# Nanobody substitutions against a conserved plasmid protein from Treponema primitia

The target was a conserved plasmid protein from Treponema primitia.

Target sequence: MGYEIRFLDSALEDVDSIIVYLSQFYPSTPQKFLDALERCTVNLKNNPVMYALYPDNPAFRRVVLSDYLVFYKVDEEKSLVEIYRILHGSRNLSQNIPEQGSQ

Starting nanobody, numbered sequentially rather than by an antibody scheme: EVQLVESGGGLVQPGGSLRLSCAASGFTNSDASMAWFRQAPGKEREGVSGIDTDSGTTYYADSVKGRFTISSDNAKNTVYLQMNSLRPEDTAVYYCARSKLYGVDSLRLNLYGYWGKGTLVTVSS

The two are predicted to dock like this:
Amino acid sequence: MGYEIRFLDSALEDVDSIIVYLSQFYPSTPQKFLDALERCTVNLKNNPVMYALYPDNPAFRRVVLSDYLVFYKVDEEKSLVEIYRILHGSRNLSQNIPEQGSQ
Amino acid sequence: EVQLVESGGGLVQPGGSLRLSCAASGFTNSDASMAWFRQAPGKEREGVSGIDTDSGTTYYADSVKGRFTISSDNAKNTVYLQMNSLRPEDTAVYYCARSKLYGVDSLRLNLYGYWGKGTLVTVSS
Repeated sequence: MGYEIRFLDSALEDVDSIIVYLSQFYPSTPQKFLDALERCTVNLKNNPVMYALYPDNPAFRRVVLSDYLVFYKVDEEKSLVEIYRILHGSRNLSQNIPEQGSQ
Repeated sequence: EVQLVESGGGLVQPGGSLRLSCAASGFTNSDASMAWFRQAPGKEREGVSGIDTDSGTTYYADSVKGRFTISSDNAKNTVYLQMNSLRPEDTAVYYCARSKLYGVDSLRLNLYGYWGKGTLVTVSS
């Protein structure tokens, strides 16, 4: 079996905010984002180390989804992928990324 | 084509019980975050209960804890909501919903991309 995927509440808040923002454009725009995110989670279930470490804080790995960045950690002992944040690439990433493993 | 079909709604007196069913079909992935939402007249749609059909993890809005129980029968691709000790404020159209994402333990409305047409529950003396 693959890894379990878990969105932390901060990441779910990010998704909610992104959907609200994208809803002001074409109706398909939020849908395309969710489809891309779904494909990302399928990939992570099958290969959690598929995406590169985030250079500025290697406690995290980073996926690029269009204008958004998905930050996650892999717990190999629990076979668990935890998605921490989903942020627009223009945001100040150092202020928005959890500091747990960064130190 | 994907479908969510709710059934089991009806008219019931306060203190009564109903069991709602949501049959899912056409989905290529059987594991899902599924939920029940409800919308009373003049109110916004709100989350009631959810289940991750893979892990079996369940969650409830505070207003229904202890009275409602969500469960799944994965062999039938069906999710159930057992509603006990019903109150007039439970009157609403109840919608079955499915997230496009794995691992969603949340009743946030925007996280659900597939919806049934709803089934009406009326609790009235």

All structures and binding effects described here were predicted by computation, not measured in a laboratory.

## Step 1: L101R

For L101R, the model expected binding to fall sharply from that of the starting design, the first reference. Leu101, in the binder's CDR3, had nestled between Phe7 on a target strand and Leu34, Leu37 and Glu38 on a target helix. With arginine, no reliable binding geometry emerged, probably because this largely nonpolar site was a poor place to bury a charge. Leu101 was kept.

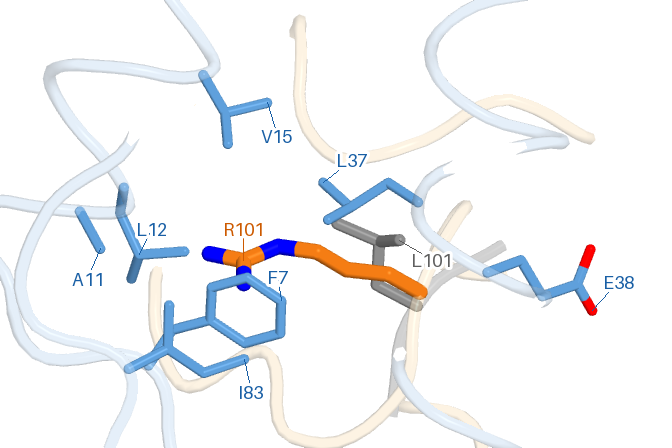
L101R laid onto the reference pose, with the old side chain in gray, the new one in orange, and target residues including Phe7, Leu37 and Glu38 in blue. In every panel, a dashed line is a polar contact in that particular model; the discussion ignores those that don't recur across predictions.

## Step 2: R108G

The R108G variant was predicted to bind the target less avidly than the reference. Arg108 in CDR3 had formed salt bridges with Asp9 and Glu13 on an acidic stretch of target helix, whereas the variant could not be placed with confidence. Glycine removed the complementary positive charge and may also have loosened the loop. The substitution was dropped.

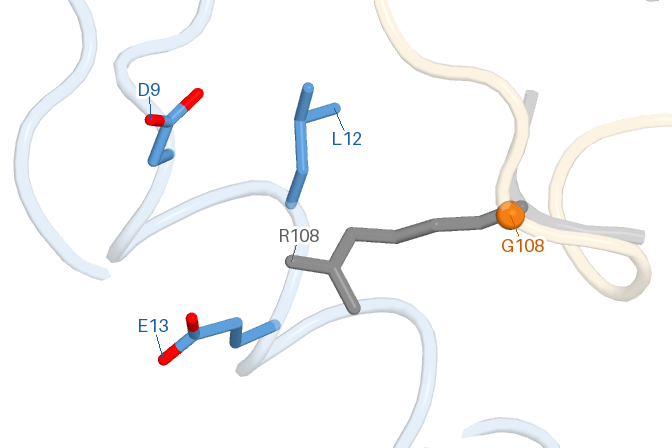
R108G beside target Asp9, Leu12 and Glu13.

## Step 3: L101G

Following L101G, the modelled complex showed severely impaired binding. Glycine left no side chain to fill the space among target Phe7, Leu34, Leu37 and Glu38, and the binder's position became uncertain. Since no charge was introduced, the result suggested that leucine's nonpolar bulk was valuable in itself. The reference stood.

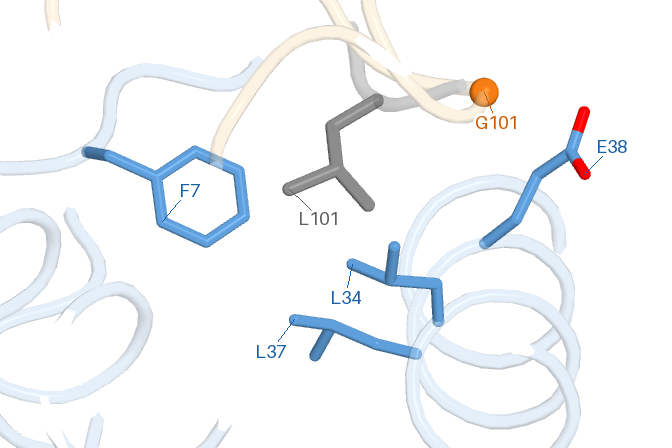
L101G superimposed on the reference pose, with target Phe7, Leu34, Leu37 and Glu38.

## Step 4: Y102F

The computed call for Y102F was that binding stayed roughly flat. Tyr102 in CDR3 had rested against target Val42 and Lys45, while phenylalanine met Ile5, Thr41 and Val42. The tyrosine hydroxyl therefore seemed dispensable, with one set of packing contacts standing in for another. Lacking a clear gain, the substitution was not carried forward.

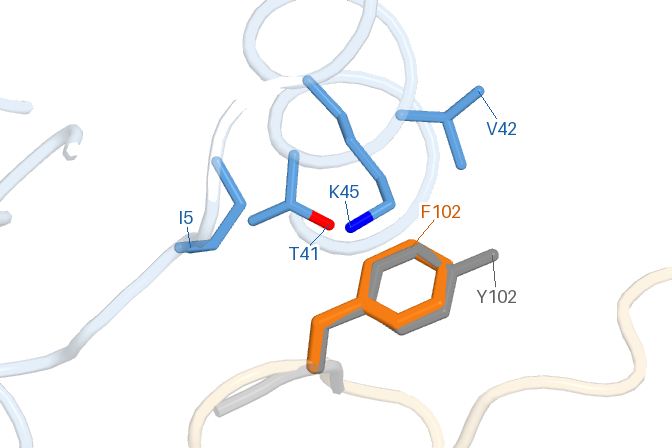
Y102F among target Ile5, Thr41, Val42 and Lys45.

## Step 5: V104G

For V104G, the model expected binding to weaken. Val104 in CDR3 had lain against target Leu12, and without it the prediction gave no dependable arrangement of the two proteins. Losing this small hydrophobic contact was a plausible cause, as was replacing a restrictive, beta-branched residue with flexible glycine. Valine remained.

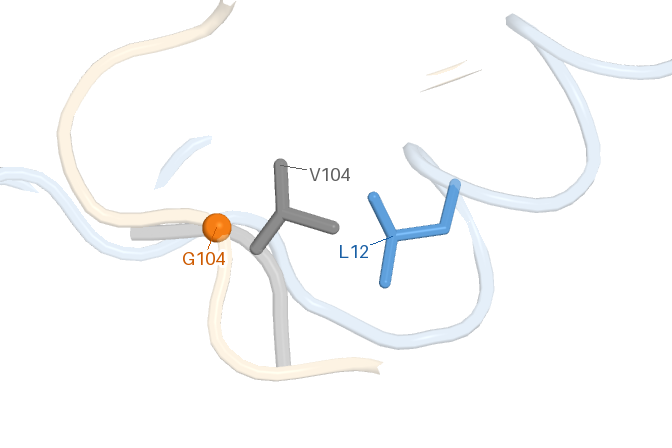
V104G next to target Leu12.

## Step 6: L101K

The L101K variant was expected to bind far less avidly than the reference. Leucine's fit against target Phe7, Leu34, Leu37 and Glu38 gave way to a poorly defined complex. Lysine has a long hydrocarbon stem and could in principle pair with Glu38, but neither feature appeared to offset bringing a charged tip into a hydrophobic patch. The substitution was discarded.

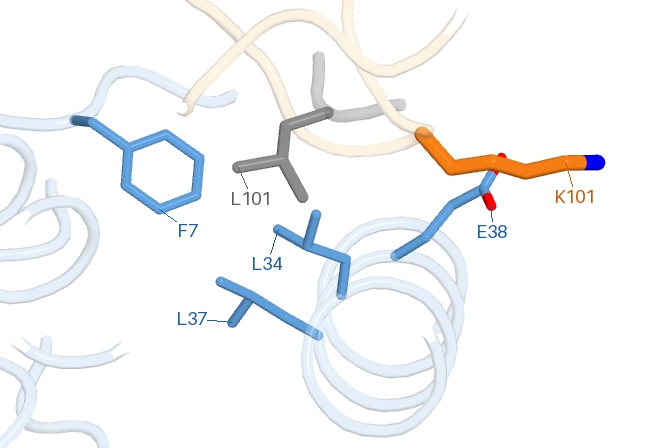
L101K laid onto the reference pose, near target Phe7, Leu34, Leu37 and Glu38.

## Step 7: D54H

Following D54H, the complex showed essentially unchanged predicted binding. Asp54 in CDR2 had only grazed target Lys45, and histidine made no persistent contact with the target. In this reference, the position apparently had little interaction to lose. Asp54 stayed in place.

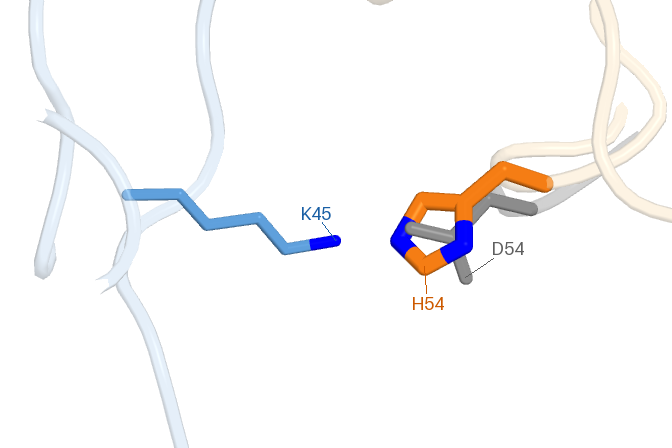
D54H near target Lys45.

## Step 8: L101E

The model's call for L101E was that binding went down steeply. No trustworthy pose replaced the one in which leucine met target Phe7, Leu34, Leu37 and Glu38. A carboxylate is costly to strip of water, and target Asp35 and Glu38 may have repelled it as well. With both charge signs and glycine faring badly, the position seemed to need hydrophobic bulk, and Leu101 was retained.

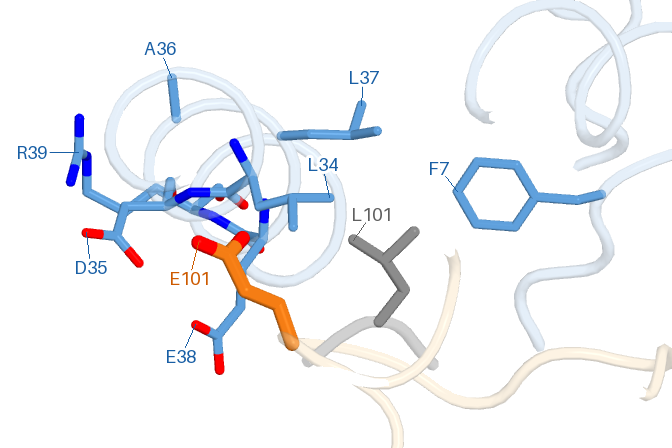
L101E overlaid on the reference pose, with target residues including Phe7, Leu34, Asp35, Leu37 and Glu38.

## Step 9: L111F

For L111F, the model expected binding to decline. Leu111 in CDR3 had fitted against Leu12 and Val15, a turn apart on a target helix, but the phenylalanine variant had no well-defined placement. Because both side chains are hydrophobic, the likely difficulty was the size and flat shape of the ring. The reference kept its leucine.

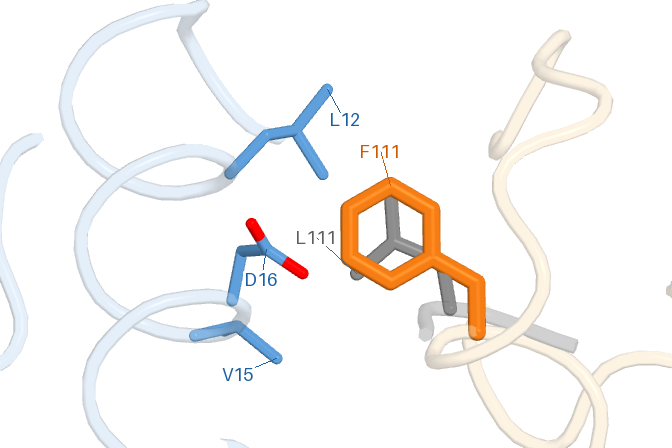
L111F beside target Leu12, Val15 and Asp16.

## Step 10: N110M

The N110M variant was predicted to hold the target less tightly than the reference. Asn110 in CDR3 had hydrogen-bonded to target Asp16 while sitting against both Asp16 and Ile19. The variant's contacts could not be established reliably. Methionine's side chain cannot donate that hydrogen bond, and its extra nonpolar surface apparently did not compensate, so it was not adopted.

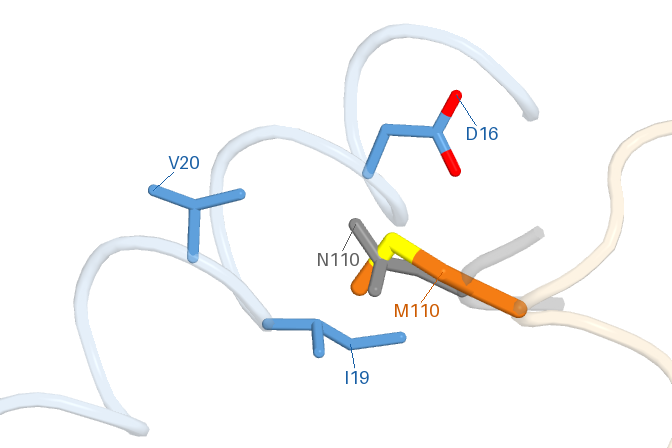
N110M with target Asp16, Ile19 and Val20.

## Step 11: G113P

Following G113P, the modelled complex showed greatly improved binding. Neither glycine nor proline at this CDR3 position kept a stable contact with the target. Elsewhere, binder Ser55 gained packing against target Glu4 and binder Tyr102 against target Ile5, while binder Arg108 lost its salt bridge to target Glu13.

These shifts did not clearly explain so large a gain. Proline restricts the backbone far more than glycine does, so it may have held CDR3 in a shape suited to the target. The G113P variant became the reference.

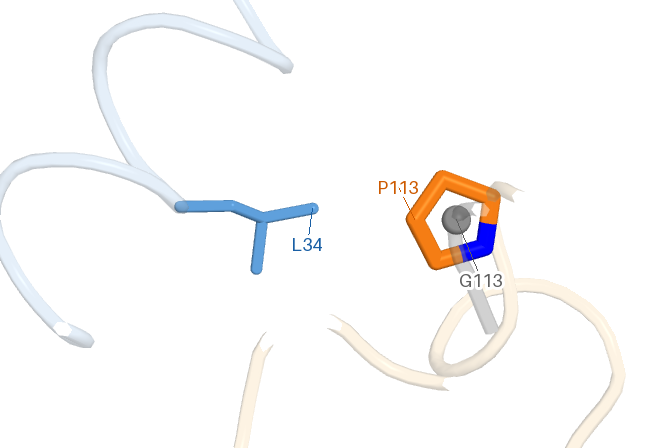
G113P, with target Leu34 also drawn.

## Step 12: S55N

The computed call for S55N was that binding went down from the new reference. Ser55 in CDR2 had sat against Glu4 on the target strand, which asparagine only brushed. Packing was also lost between binder Lys100 and target Gln31, and between binder Arg108 and target Asp16. The larger side chain may have fitted less well and shifted the binder. Serine was kept.

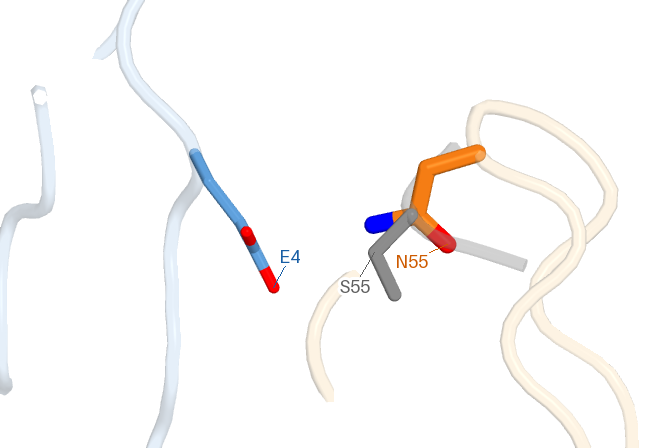
S55N next to target Glu4.

## Step 13: S55H

For S55H, the model expected binding to fall. Histidine made only glancing contact with target Glu4 and Lys45, in place of serine's closer fit to Glu4. Together with the asparagine result, this suggested that a small side chain suited the spot better than a larger polar one. The reference was unchanged.

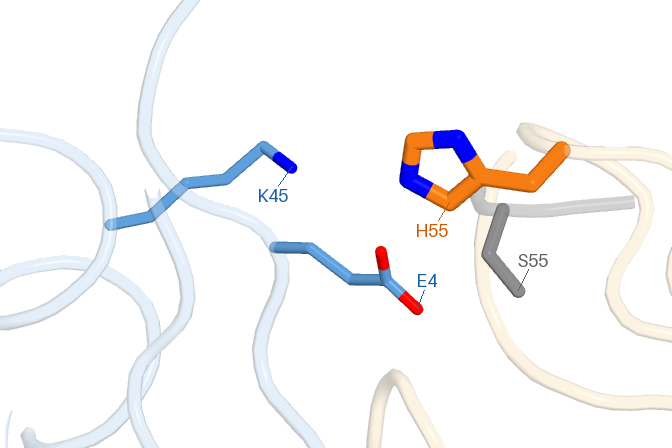
S55H near target Glu4 and Lys45.

## Step 14: N110D

The N110D variant was expected to bind much less avidly than the reference. Binder Asn110 had supplied a hydrogen bond to target Asp16 and contact with Ile19, while aspartate yielded no convincing pose. The two side chains are almost the same size, which pointed to chemistry: a hydrogen-bond donor had become a negative charge facing another carboxylate. Asn110 was retained.

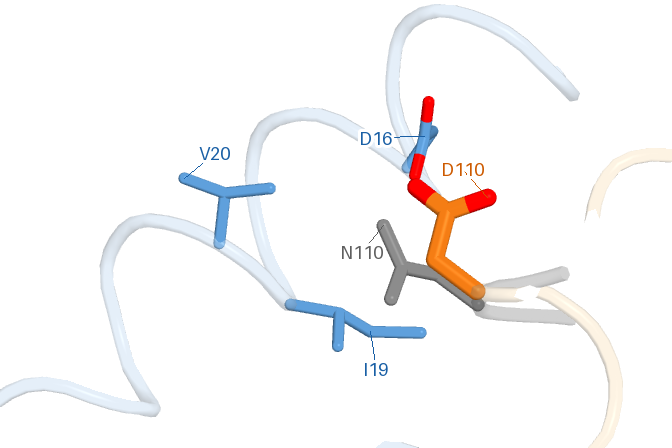
N110D laid onto the reference pose, with target Asp16, Ile19 and Val20.

## Step 15: D54T

Following D54T, the complex showed impaired predicted binding. In the reference carrying Pro113, binder Asp54 formed a salt bridge with target Lys45, whereas threonine had no lasting target contact. Binder Ser55 and Lys100 also lost their packing against target Glu4 and Gln31, respectively, although binder Arg108 gained contact with target Leu12 and a salt bridge to Glu13.

Loss of the Lys45 pairing was a plausible cause. That would also fit the neutral result for D54H, which was made when Asp54 scarcely reached the lysine. Aspartate stayed.

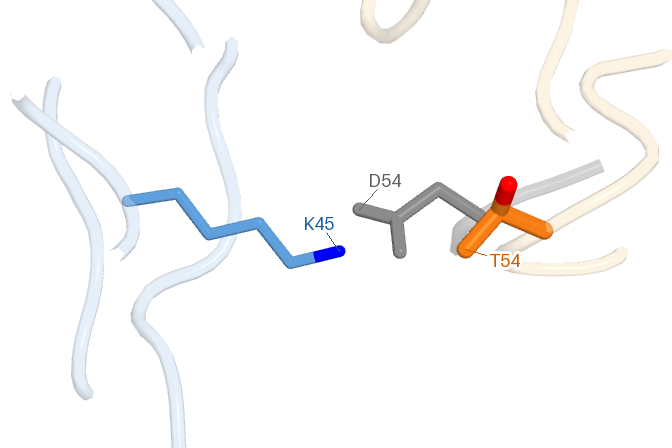
D54T beside target Lys45.

## Step 16: R108E

The model's call for R108E was that binding dropped heavily. In the reference, binder Arg108 paired with target Asp9 and leaned against Asp16, but the glutamate variant could not be positioned reliably. Reversing the charge probably turned attraction to this acidic helix into repulsion, consistent with the smaller penalty when glycine merely removed it from the earlier reference. Arg108 was kept.

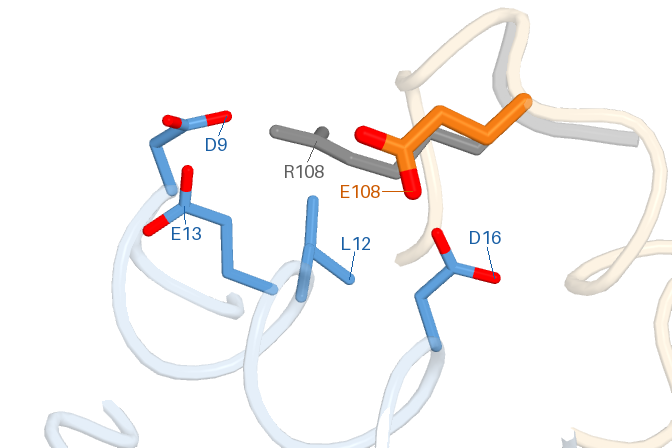
R108E superimposed on the reference pose, with target Asp9, Leu12, Glu13 and Asp16.

## Step 17: Y102I

For Y102I, the model expected binding to rise. Isoleucine packed against target Ile5 and Lys45, just as tyrosine had in the reference, and binder Lys100 lost its contact with target Gln31. The contacts alone thus did not explain the gain. A compact, beta-branched side chain may have fitted better beside the target strand or steadied the local backbone. The substitution was carried forward.

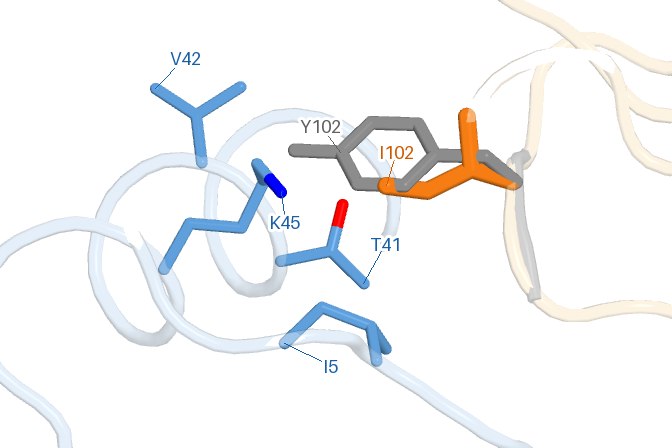
Y102I among target Ile5, Thr41, Val42 and Lys45.

## The final design

The best design overall was G113P+Y102I, which was predicted to bind far better than the starting nanobody, with a confidently modelled interface.

Final sequence: EVQLVESGGGLVQPGGSLRLSCAASGFTNSDASMAWFRQAPGKEREGVSGIDTDSGTTYYADSVKGRFTISSDNAKNTVYLQMNSLRPEDTAVYYCARSKLIGVDSLRLNLYPYWGKGTLVTVSS

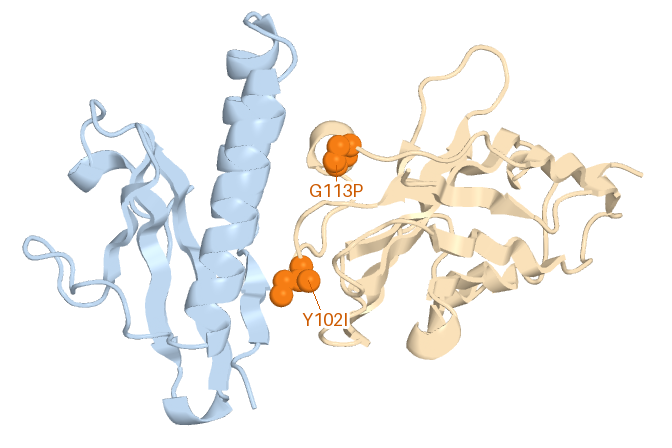
The whole final complex, with the target in pale blue, the binder in pale orange, and the binder's Ile102 and Pro113 side chains as orange spheres.

## What this target wanted from a binder

The predictions favored an interface carried mainly by CDR3, with aliphatic side chains at its center. In the final model, binder Leu101 met target Phe7, Leu37 and Glu38, and every replacement tried there was strongly disfavored. Binder Val104 and Leu111 covered target Leu12, with Leu111 also reaching Val15. At binder position 102, isoleucine was preferred to tyrosine against target Ile5 and Lys45. Proline at binder position 113 gave the largest predicted gain, possibly by shaping the loop.

Around this center, the predictions favored polar side chains matched to the target's charges: positive Arg108 facing target Asp9, the hydrogen-bond donor Asn110 facing target Asp16, negative Asp54 facing target Lys45, and small Ser55 beside target Glu4. The final model also showed a salt bridge from binder Lys100 to target Asp35, a hydrogen bond from binder Asn29 to target Glu38, and a backbone hydrogen bond between binder Gly103 and target Phe7, although no step tested those positions.

The binder changes that the predictions argued against were a charge at 101, glycine at 101, 104 or 108, an acidic side chain at 108 or 110, and loss of the Asp54 salt bridge once it had formed. Larger side chains were also disfavored where they were tried at 55, 110 and 111.